# Side-chain recognition between a nanobody and inositol-1-monophosphatase

The target is inositol-1-monophosphatase from Gammaproteobacteria, and the sequence shown may cover only one domain. The binder is a nanobody (VHH). All structures and outcomes here come from a structural model, so they are plausible predictions that no measurement has confirmed.

Target sequence: MHPMLNIAIRAARKAGNLIAKNYENPESVETSQKGSNDFVTNVDREAEQAIIEIIRKSYPKHTIITEESGELLGEDHDIQWVIDPLDGTTNFIKRLPHFSVSIAVRIKGRTEVAVVYDPMRNELFSAVRGQGAQLNGYRLRGSNARDLDGAIFSNWFPIQSKTTFSSLYEYAD

Starting nanobody: DVQLQESGGGLVQAGGSLRLSCAASGSTSDIDNMGWWRQAPGKEREFVARISSGGKTFLADSVKGRFTISIDSAENTLALQMNRLKPEDTAVYYCFATDDFEYWGQGTQVTVSS

Predicted structure:
Amino acid sequence: MHPMLNIAIRAARKAGNLIAKNYENPESVETSQKGSNDFVTNVDREAEQAIIEIIRKSYPKHTIITEESGELLGEDHDIQWVIDPLDGTTNFIKRLPHFSVSIAVRIKGRTEVAVVYDPMRNELFSAVRGQGAQLNGYRLRGSNARDLDGAIFSNWFPIQSKTTFSSLYEYAD
Amino acid sequence: DVQLQESGGGLVQAGGSLRLSCAASGSTSDIDNMGWWRQAPGKEREFVARISSGGKTFLADSVKGRFTISIDSAENTLALQMNRLKPEDTAVYYCFATDDFEYWGQGTQVTVSS
């Protein structure tokens, strides 16, 4: 397994399991409005922090780009971890079980590793450039696998656009 | 580490019922969720049902109203009660458990004859 893929998977599962626990216990969730129809919760921030901690423990020199914290510049500017800790915050707030964790690793601007984790369905999609796409560690097959591989490694830059990664068909922007 | 062992698969007629069991052993105190996935012939694996340590359940739309997931915490045993089975429910059913890691059972075959 690619070393950065292993760390991305662990980070996504940690954040996703935290998100699912808070989804099931909404009394502890604090919601703030950032703008019209744009919300953030303590769960977004806690999930983001959990991902950052796991990445930094293994790769303290890598750059991390997140929705809430912005750019956490590392000494190695060529390797960037791009994180959306809770894609679908509005669905989370509205009690719709359609949300995910997204983590990508770009090396010199090119996406090499990607993970999308739906914690409610325990669906973890992953890909390494040139190695195809997987669902929970099992290789995807057929036209859906080719479409997903292309979508994961299409131009994801800039990451500021939110995308839904909870379905097989909606990885890329 | 967590070890999972499924049982209860088999052949059943359409409209019938079957109960799957999954015994969990090892370091089970930190498990957040348990559940079931399945893989039909020629298809990708798909989610069936999950239950959290707090007892909350979530089922796939395709099995809502027909399947029930439960856990016997005294025996560390996950169960999936499958009622009104259809030929499209034919699959290998995998038990899973998650903490910071993910654990899978070996799978048990369910075959629903028309």

Residues are numbered sequentially along each chain, not by an antibody convention. The starting design meets the target with all three complementarity-determining regions (CDRs) and one face of its framework. Acidic residues of CDR1 and CDR3 line up along a basic target helix, with Asp32, Asp100 and Glu102 forming salt bridges to target Lys21, Lys14 and Arg13, respectively. In CDR2, Arg50, Ser52 and Lys56 converge on target Glu24, while Phe58 rests against the target's loops. The nanobody's Trp37, Arg45, Phe47, Phe96 and Trp104 cover a patch that includes target Arg121, Asn122, Leu135, Asn136 and Tyr138.

Each round makes one or more substitutions in the parent sequence, meaning the best design so far, and is judged against it.

Round 1. K56N/D99E is predicted to bind worse and is set aside. In the parent sequence, Lys56 of CDR2 lies against target Glu24 and hydrogen-bonds to its backbone, while Asp99 of CDR3 uses its own backbone to bond with target Asn17. Asparagine may be too short to replace the lysine. However, the variant cannot be placed reliably on the target, and neither substitution is tested alone.

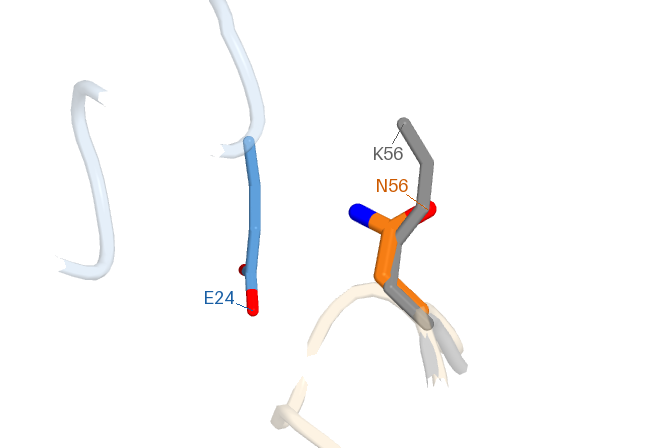
The nanobody's K56N substitution is shown beside target Glu24, with the old side chain in gray, the new one in orange and the target in blue. Throughout, dashed lines are the polar contacts of just the one model drawn; the text goes by what most predictions agree on, which may be fewer bonds.

Round 2. With F58L/F96N, the modelled interface deteriorates. Phe58 of CDR2 ordinarily covers target Pro97, Met120 and Arg121, and Phe96 of CDR3 leans on target Asn122. Exchanging both rings for smaller side chains probably removes useful packing surface, although the variant's position is too uncertain to show what remains.

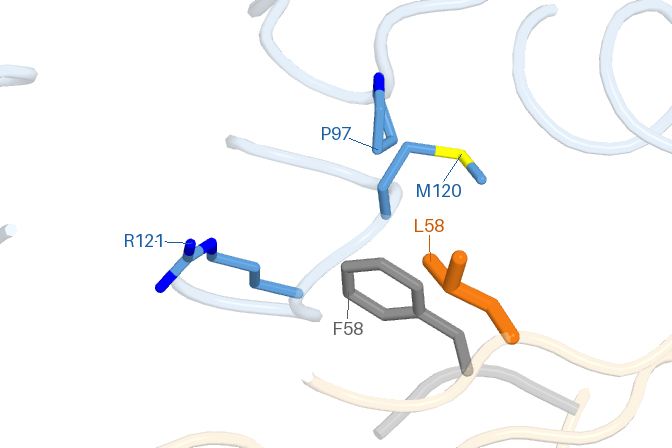
F58L is shown with target Pro97, Met120 and Arg121.

Round 3. The single substitution D100W is predicted to bind worse. It removes the CDR3 carboxylate that pairs with target Lys14, and no well-defined binding arrangement emerges. A bulky, neutral indole is plausibly a poor partner for a helix face rich in lysine and arginine.

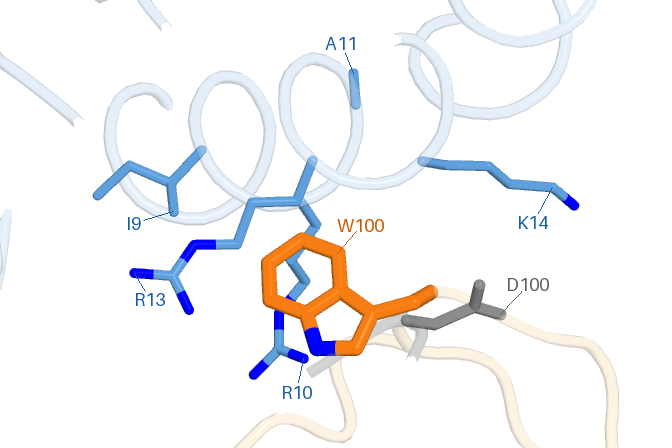
D100W is shown near target Arg10, Arg13 and Lys14.

Round 4. The modelled interface deteriorates with K56R/F58W. Both CDR2 substitutions keep their chemical class while adding bulk, one beside target Glu24 and the other over target Pro97, Met120 and Arg121. Shape may therefore matter as well as charge or aromaticity, but the new contacts cannot be assigned with confidence.

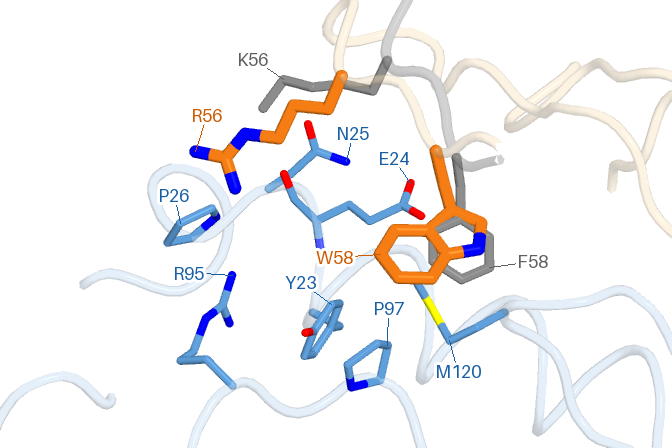
K56R/F58W is shown with target residues including Glu24, Pro97 and Met120.

Round 5. S52E gives a nanobody that is predicted to bind worse. The small hydroxyl of Ser52 in CDR2 hydrogen-bonds to target Glu24, whereas a glutamate would bring a second negative charge toward that residue. Repulsion and crowding are reasonable inferences, though the variant has no dependable placement to confirm them.

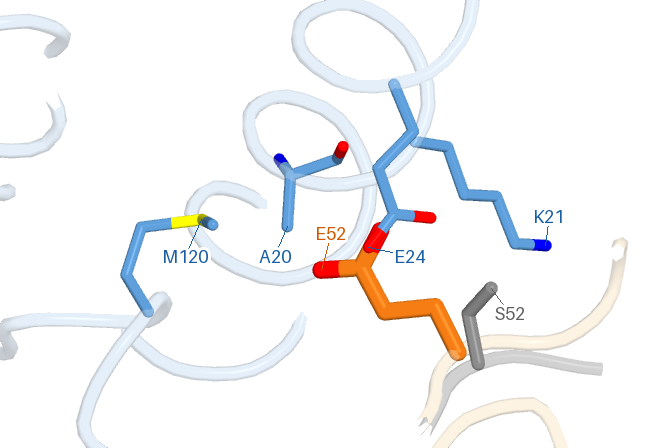
S52E is laid onto the parent's pose, with target Ala20, Lys21, Glu24 and Met120.

Round 6. R50Q/D100N causes the modelled interface to deteriorate. Arg50 of CDR2 normally pairs with target Glu24 and lies against target Met120, while Asp100 of CDR3 pairs with target Lys14. Neutral amides can sustain neither salt bridge, which may be why the variant finds no clear orientation.

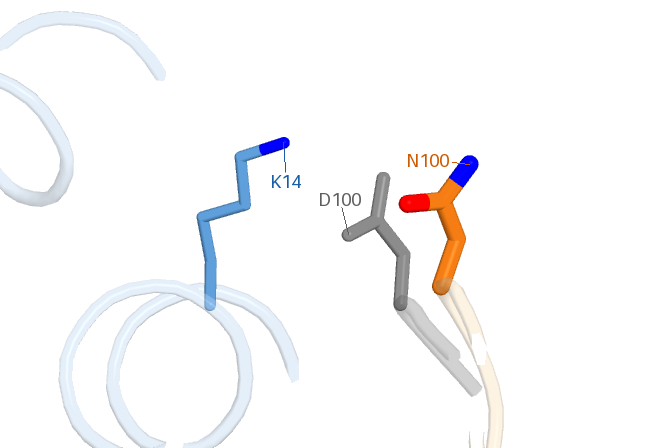
D100N is superimposed on the parent's pose beside target Lys14.

Round 7. A nanobody carrying R50L/F58Y is predicted to bind worse. Leucine offers target Glu24 neither charge nor a side-chain hydrogen bond, and tyrosine adds a hydroxyl to a ring that lies on nonpolar target Pro97 and Met120. Either could be costly, and the poorly defined complex does not distinguish them.

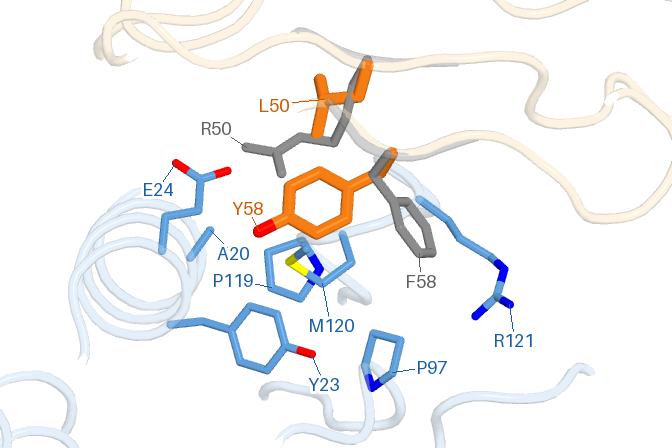
R50L/F58Y is overlaid on the parent's pose near target Glu24, Pro97, Met120 and Arg121.

Round 8. Under R50K/S52T, the modelled interface deteriorates, so the starting design remains the parent sequence. Both original side chains engage target Glu24, and their replacements retain a positive charge and a hydroxyl. Even so, the variant cannot be positioned reliably, which suggests that the geometry of these groups matters.

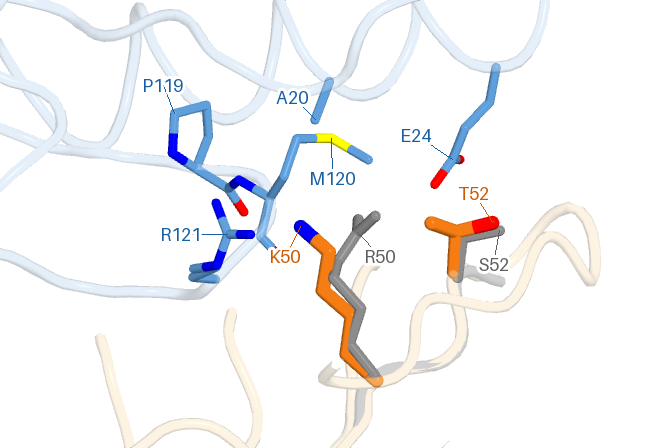
R50K/S52T is placed on the parent's pose with target residues including Glu24 and Met120.

Round 9. N33Y/D100E is predicted to bind far better and becomes the parent sequence. Asn33 of CDR1 only grazes target Asn17 and Glu24. Tyrosine instead settles against target Asn17, Ala20 and Glu24, hydrogen-bonding to Glu24 and the backbone of Lys21. In CDR3, the longer Glu100 shifts the salt bridge from target Lys14 to Arg10, about one helical turn away. Elsewhere, nanobody Asp32 gains a hydrogen bond to target Asn17 and nanobody Arg50 gains one to the backbone of target Met120, while nanobody Ser52 loses its bond to Glu24. The ring appears to fill underused space against the helix, but the gain belongs to the two substitutions together.

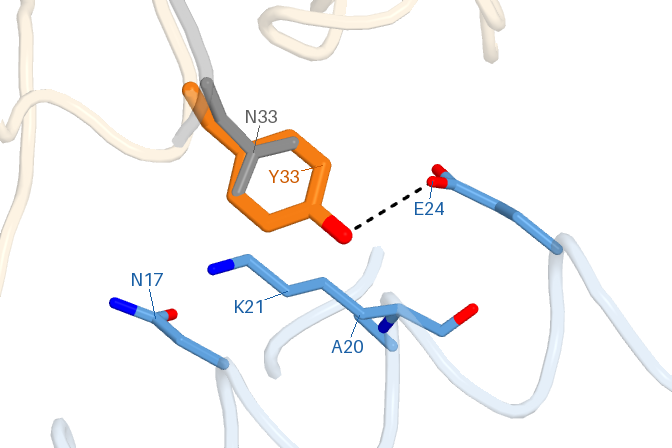
N33Y is shown with target Asn17, Ala20, Lys21 and Glu24.

Round 10. With D32E, the modelled interface deteriorates. Asp32 of CDR1 touches target Asn17 and Lys21, making a hydrogen bond to the first and a salt bridge to the second. Glutamate retains only the packing against Asn17. Since the charge is unchanged, the extra methylene probably carries the carboxylate out of register with both partners.

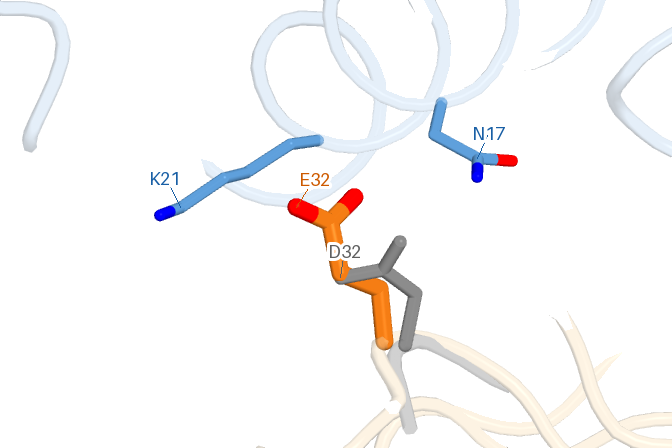
D32E is shown beside target Asn17 and Lys21.

Round 11. R50K on its own is predicted to bind far worse. Nanobody Arg50 now links two parts of the target, forming a salt bridge with helical Glu24 while touching loop residue Met120 and bonding to its backbone. The lysine variant has no trustworthy placement. Its single ammonium group presumably cannot span the partners reached by arginine's longer side chain and broad guanidinium.

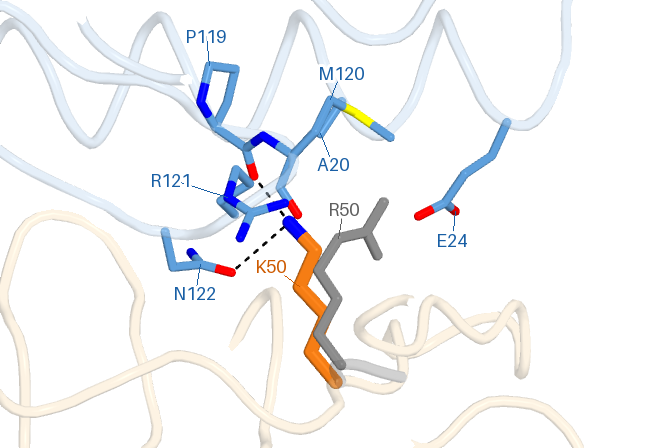
R50K is shown among target residues including Glu24, Pro119 and Met120.

Round 12. The modelled interface deteriorates sharply with R50D. Aspartate is much shorter than arginine, its side chain cannot donate a hydrogen bond to the backbone of target Met120, and it shares the charge of target Glu24. These mismatches are likely causes, although the complex is too uncertain for new contacts to be read.

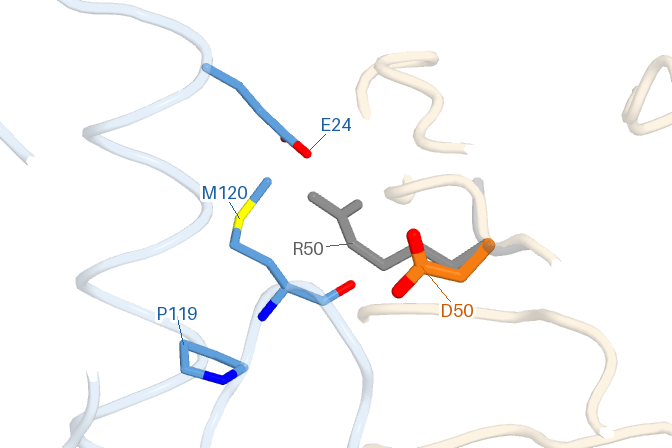
R50D is laid onto the parent's pose beside target Glu24, Pro119 and Met120.

Round 13. Y33F improves the modelled interface and is carried forward. Without the hydroxyl, the CDR1 ring gives up its hydrogen bonds and lies against target Asn17, Ala20 and Lys21. Meanwhile, nanobody Ser52 recovers its bond to target Glu24. The value of position 33 thus seems to lie in the ring, and the hydroxyl may have competed with Ser52 for the same partner.

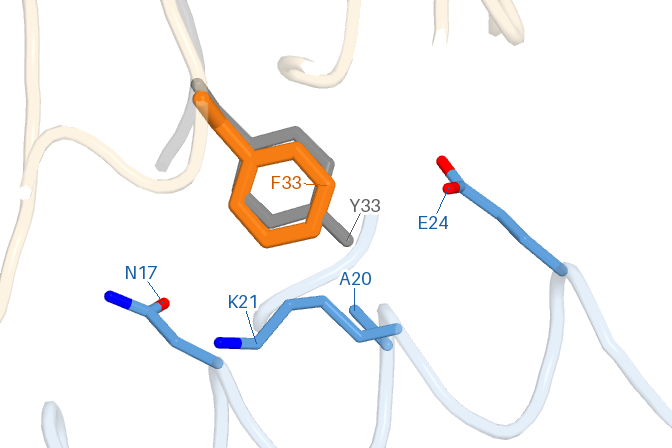
Y33F is shown against target Asn17, Ala20, Lys21 and Glu24.

Round 14. With R50Q, the nanobody is predicted to bind much worse. Glutamine finds a hydrogen bond to the backbone of target Pro119, but the salt bridge to target Glu24 and the contacts with target Met120 disappear. As with the other replacements here, the likely deficit is arginine's combination of charge, reach and hydrogen-bond donors.

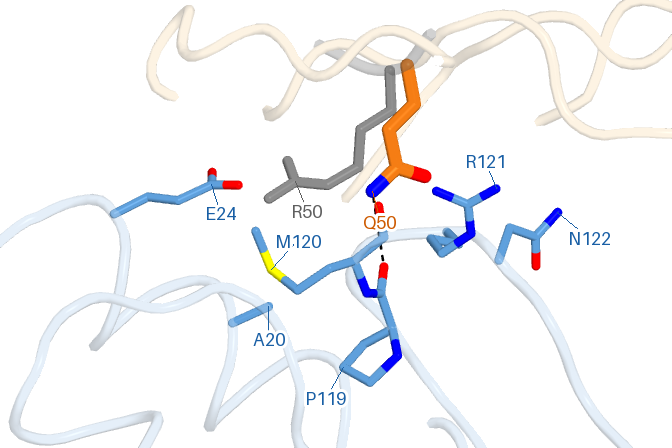
R50Q is shown with target residues including Glu24, Pro119 and Met120.

Round 15. F33Y/E100S makes the modelled interface deteriorate greatly. In the parent sequence, Glu100 pairs with target Arg10 and also rests on target Lys14, and serine keeps only the latter contact. The restored CDR1 tyrosine touches only target Asn17, without the hydrogen bonds it makes in round 9. The setback is larger than the gain from Y33F, which hints that losing the acid contributes, though the two effects may be coupled.

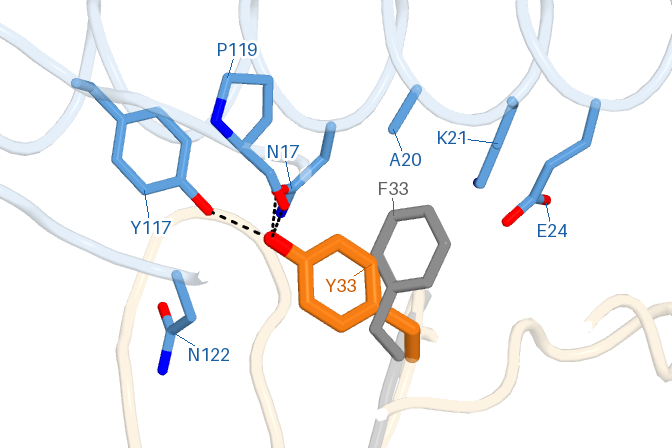
F33Y is shown near target Asn17, Ala20, Lys21 and Glu24.

Round 16. D99Q is predicted to bind worse and is not kept. The hydrogen bond from this CDR3 position to target Asn17 survives, as it involves the nanobody's backbone. Farther off, nanobody Glu100 gains packing against target Arg10, and framework Trp37 loses its bond to the backbone of target Arg121. These contacts do not clearly explain the outcome.

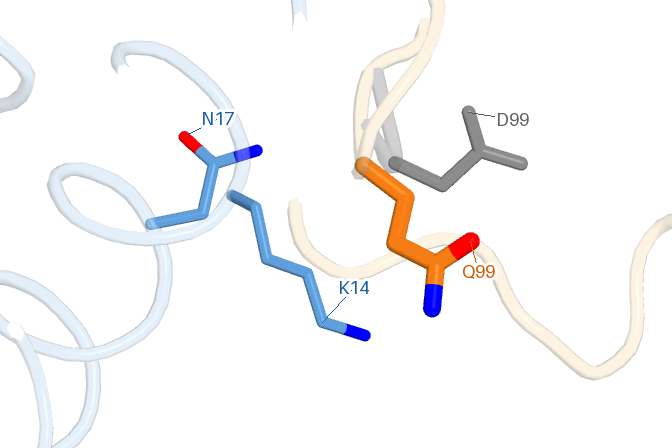
D99Q is shown with target Lys14 and Asn17.

Round 17. With E102Q, the modelled interface improves, and the substitution is retained. Glu102 of CDR3 forms a salt bridge with target Arg13, but by this stage lacks its original hydrogen bond to target Asn122. Glutamine stays against Arg13 and hydrogen-bonds to both residues. Framework Trp37 also moves its hydrogen bond from the backbone of target Arg121 to Asn122. An amide both donates and accepts hydrogen bonds, which may suit this junction better than a charge does.

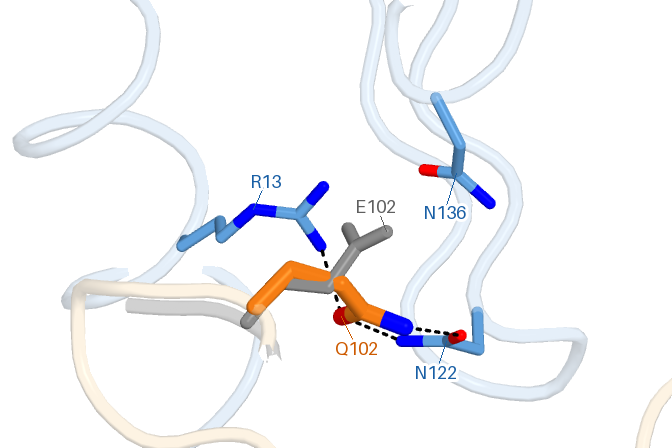
E102Q is shown with target Arg13, Asn122 and Asn136.

The best design overall is that of round 17, which carries N33F/D100E/E102Q relative to the start. It is predicted to bind far better than the starting nanobody, and its interface is modelled with confidence.

Final nanobody: DVQLQESGGGLVQAGGSLRLSCAASGSTSDIDFMGWWRQAPGKEREFVARISSGGKTFLADSVKGRFTISIDSAENTLALQMNRLKPEDTAVYYCFATDEFQYWGQGTQVTVSS

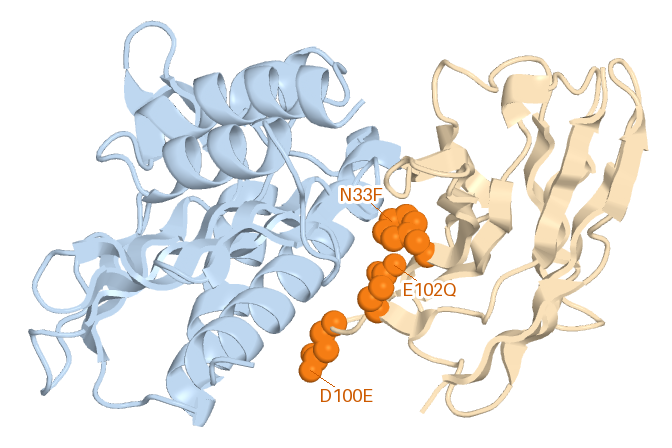
The whole final complex is shown with the target in pale blue, the nanobody in pale orange and the side chains of N33F/D100E/E102Q as orange spheres.

Against this target, the predictions favor a binder with arginine at position 50, joining target Glu24 to Met120. Even lysine is a very poor replacement. Along the target helix, they favor a short acid at binder position 32 for target Asn17 and Lys21, and a plain aromatic ring at 33 over target Ala20. In CDR3, they favor glutamine at 102 between target Arg13 and Asn122, and an acid at 100. Glutamate there reaches target Arg10, although its advantage over aspartate is never isolated.

The predictions also favor keeping the binder's Ser52 and Asp99 and, on the weaker evidence of paired substitutions, Lys56, Phe58 and Phe96. Framework Trp37, Arg45, Phe47 and Trp104 supply further contacts but are untested. The changes to avoid in the model are placing acids next to target Glu24, lengthening binder Asp32, and putting a bulky neutral ring at binder position 100. An extra hydrogen bond or salt bridge is not automatically an advantage, since the favored residues at 33 and 102 give up such interactions, apparently for a better fit with their neighbors.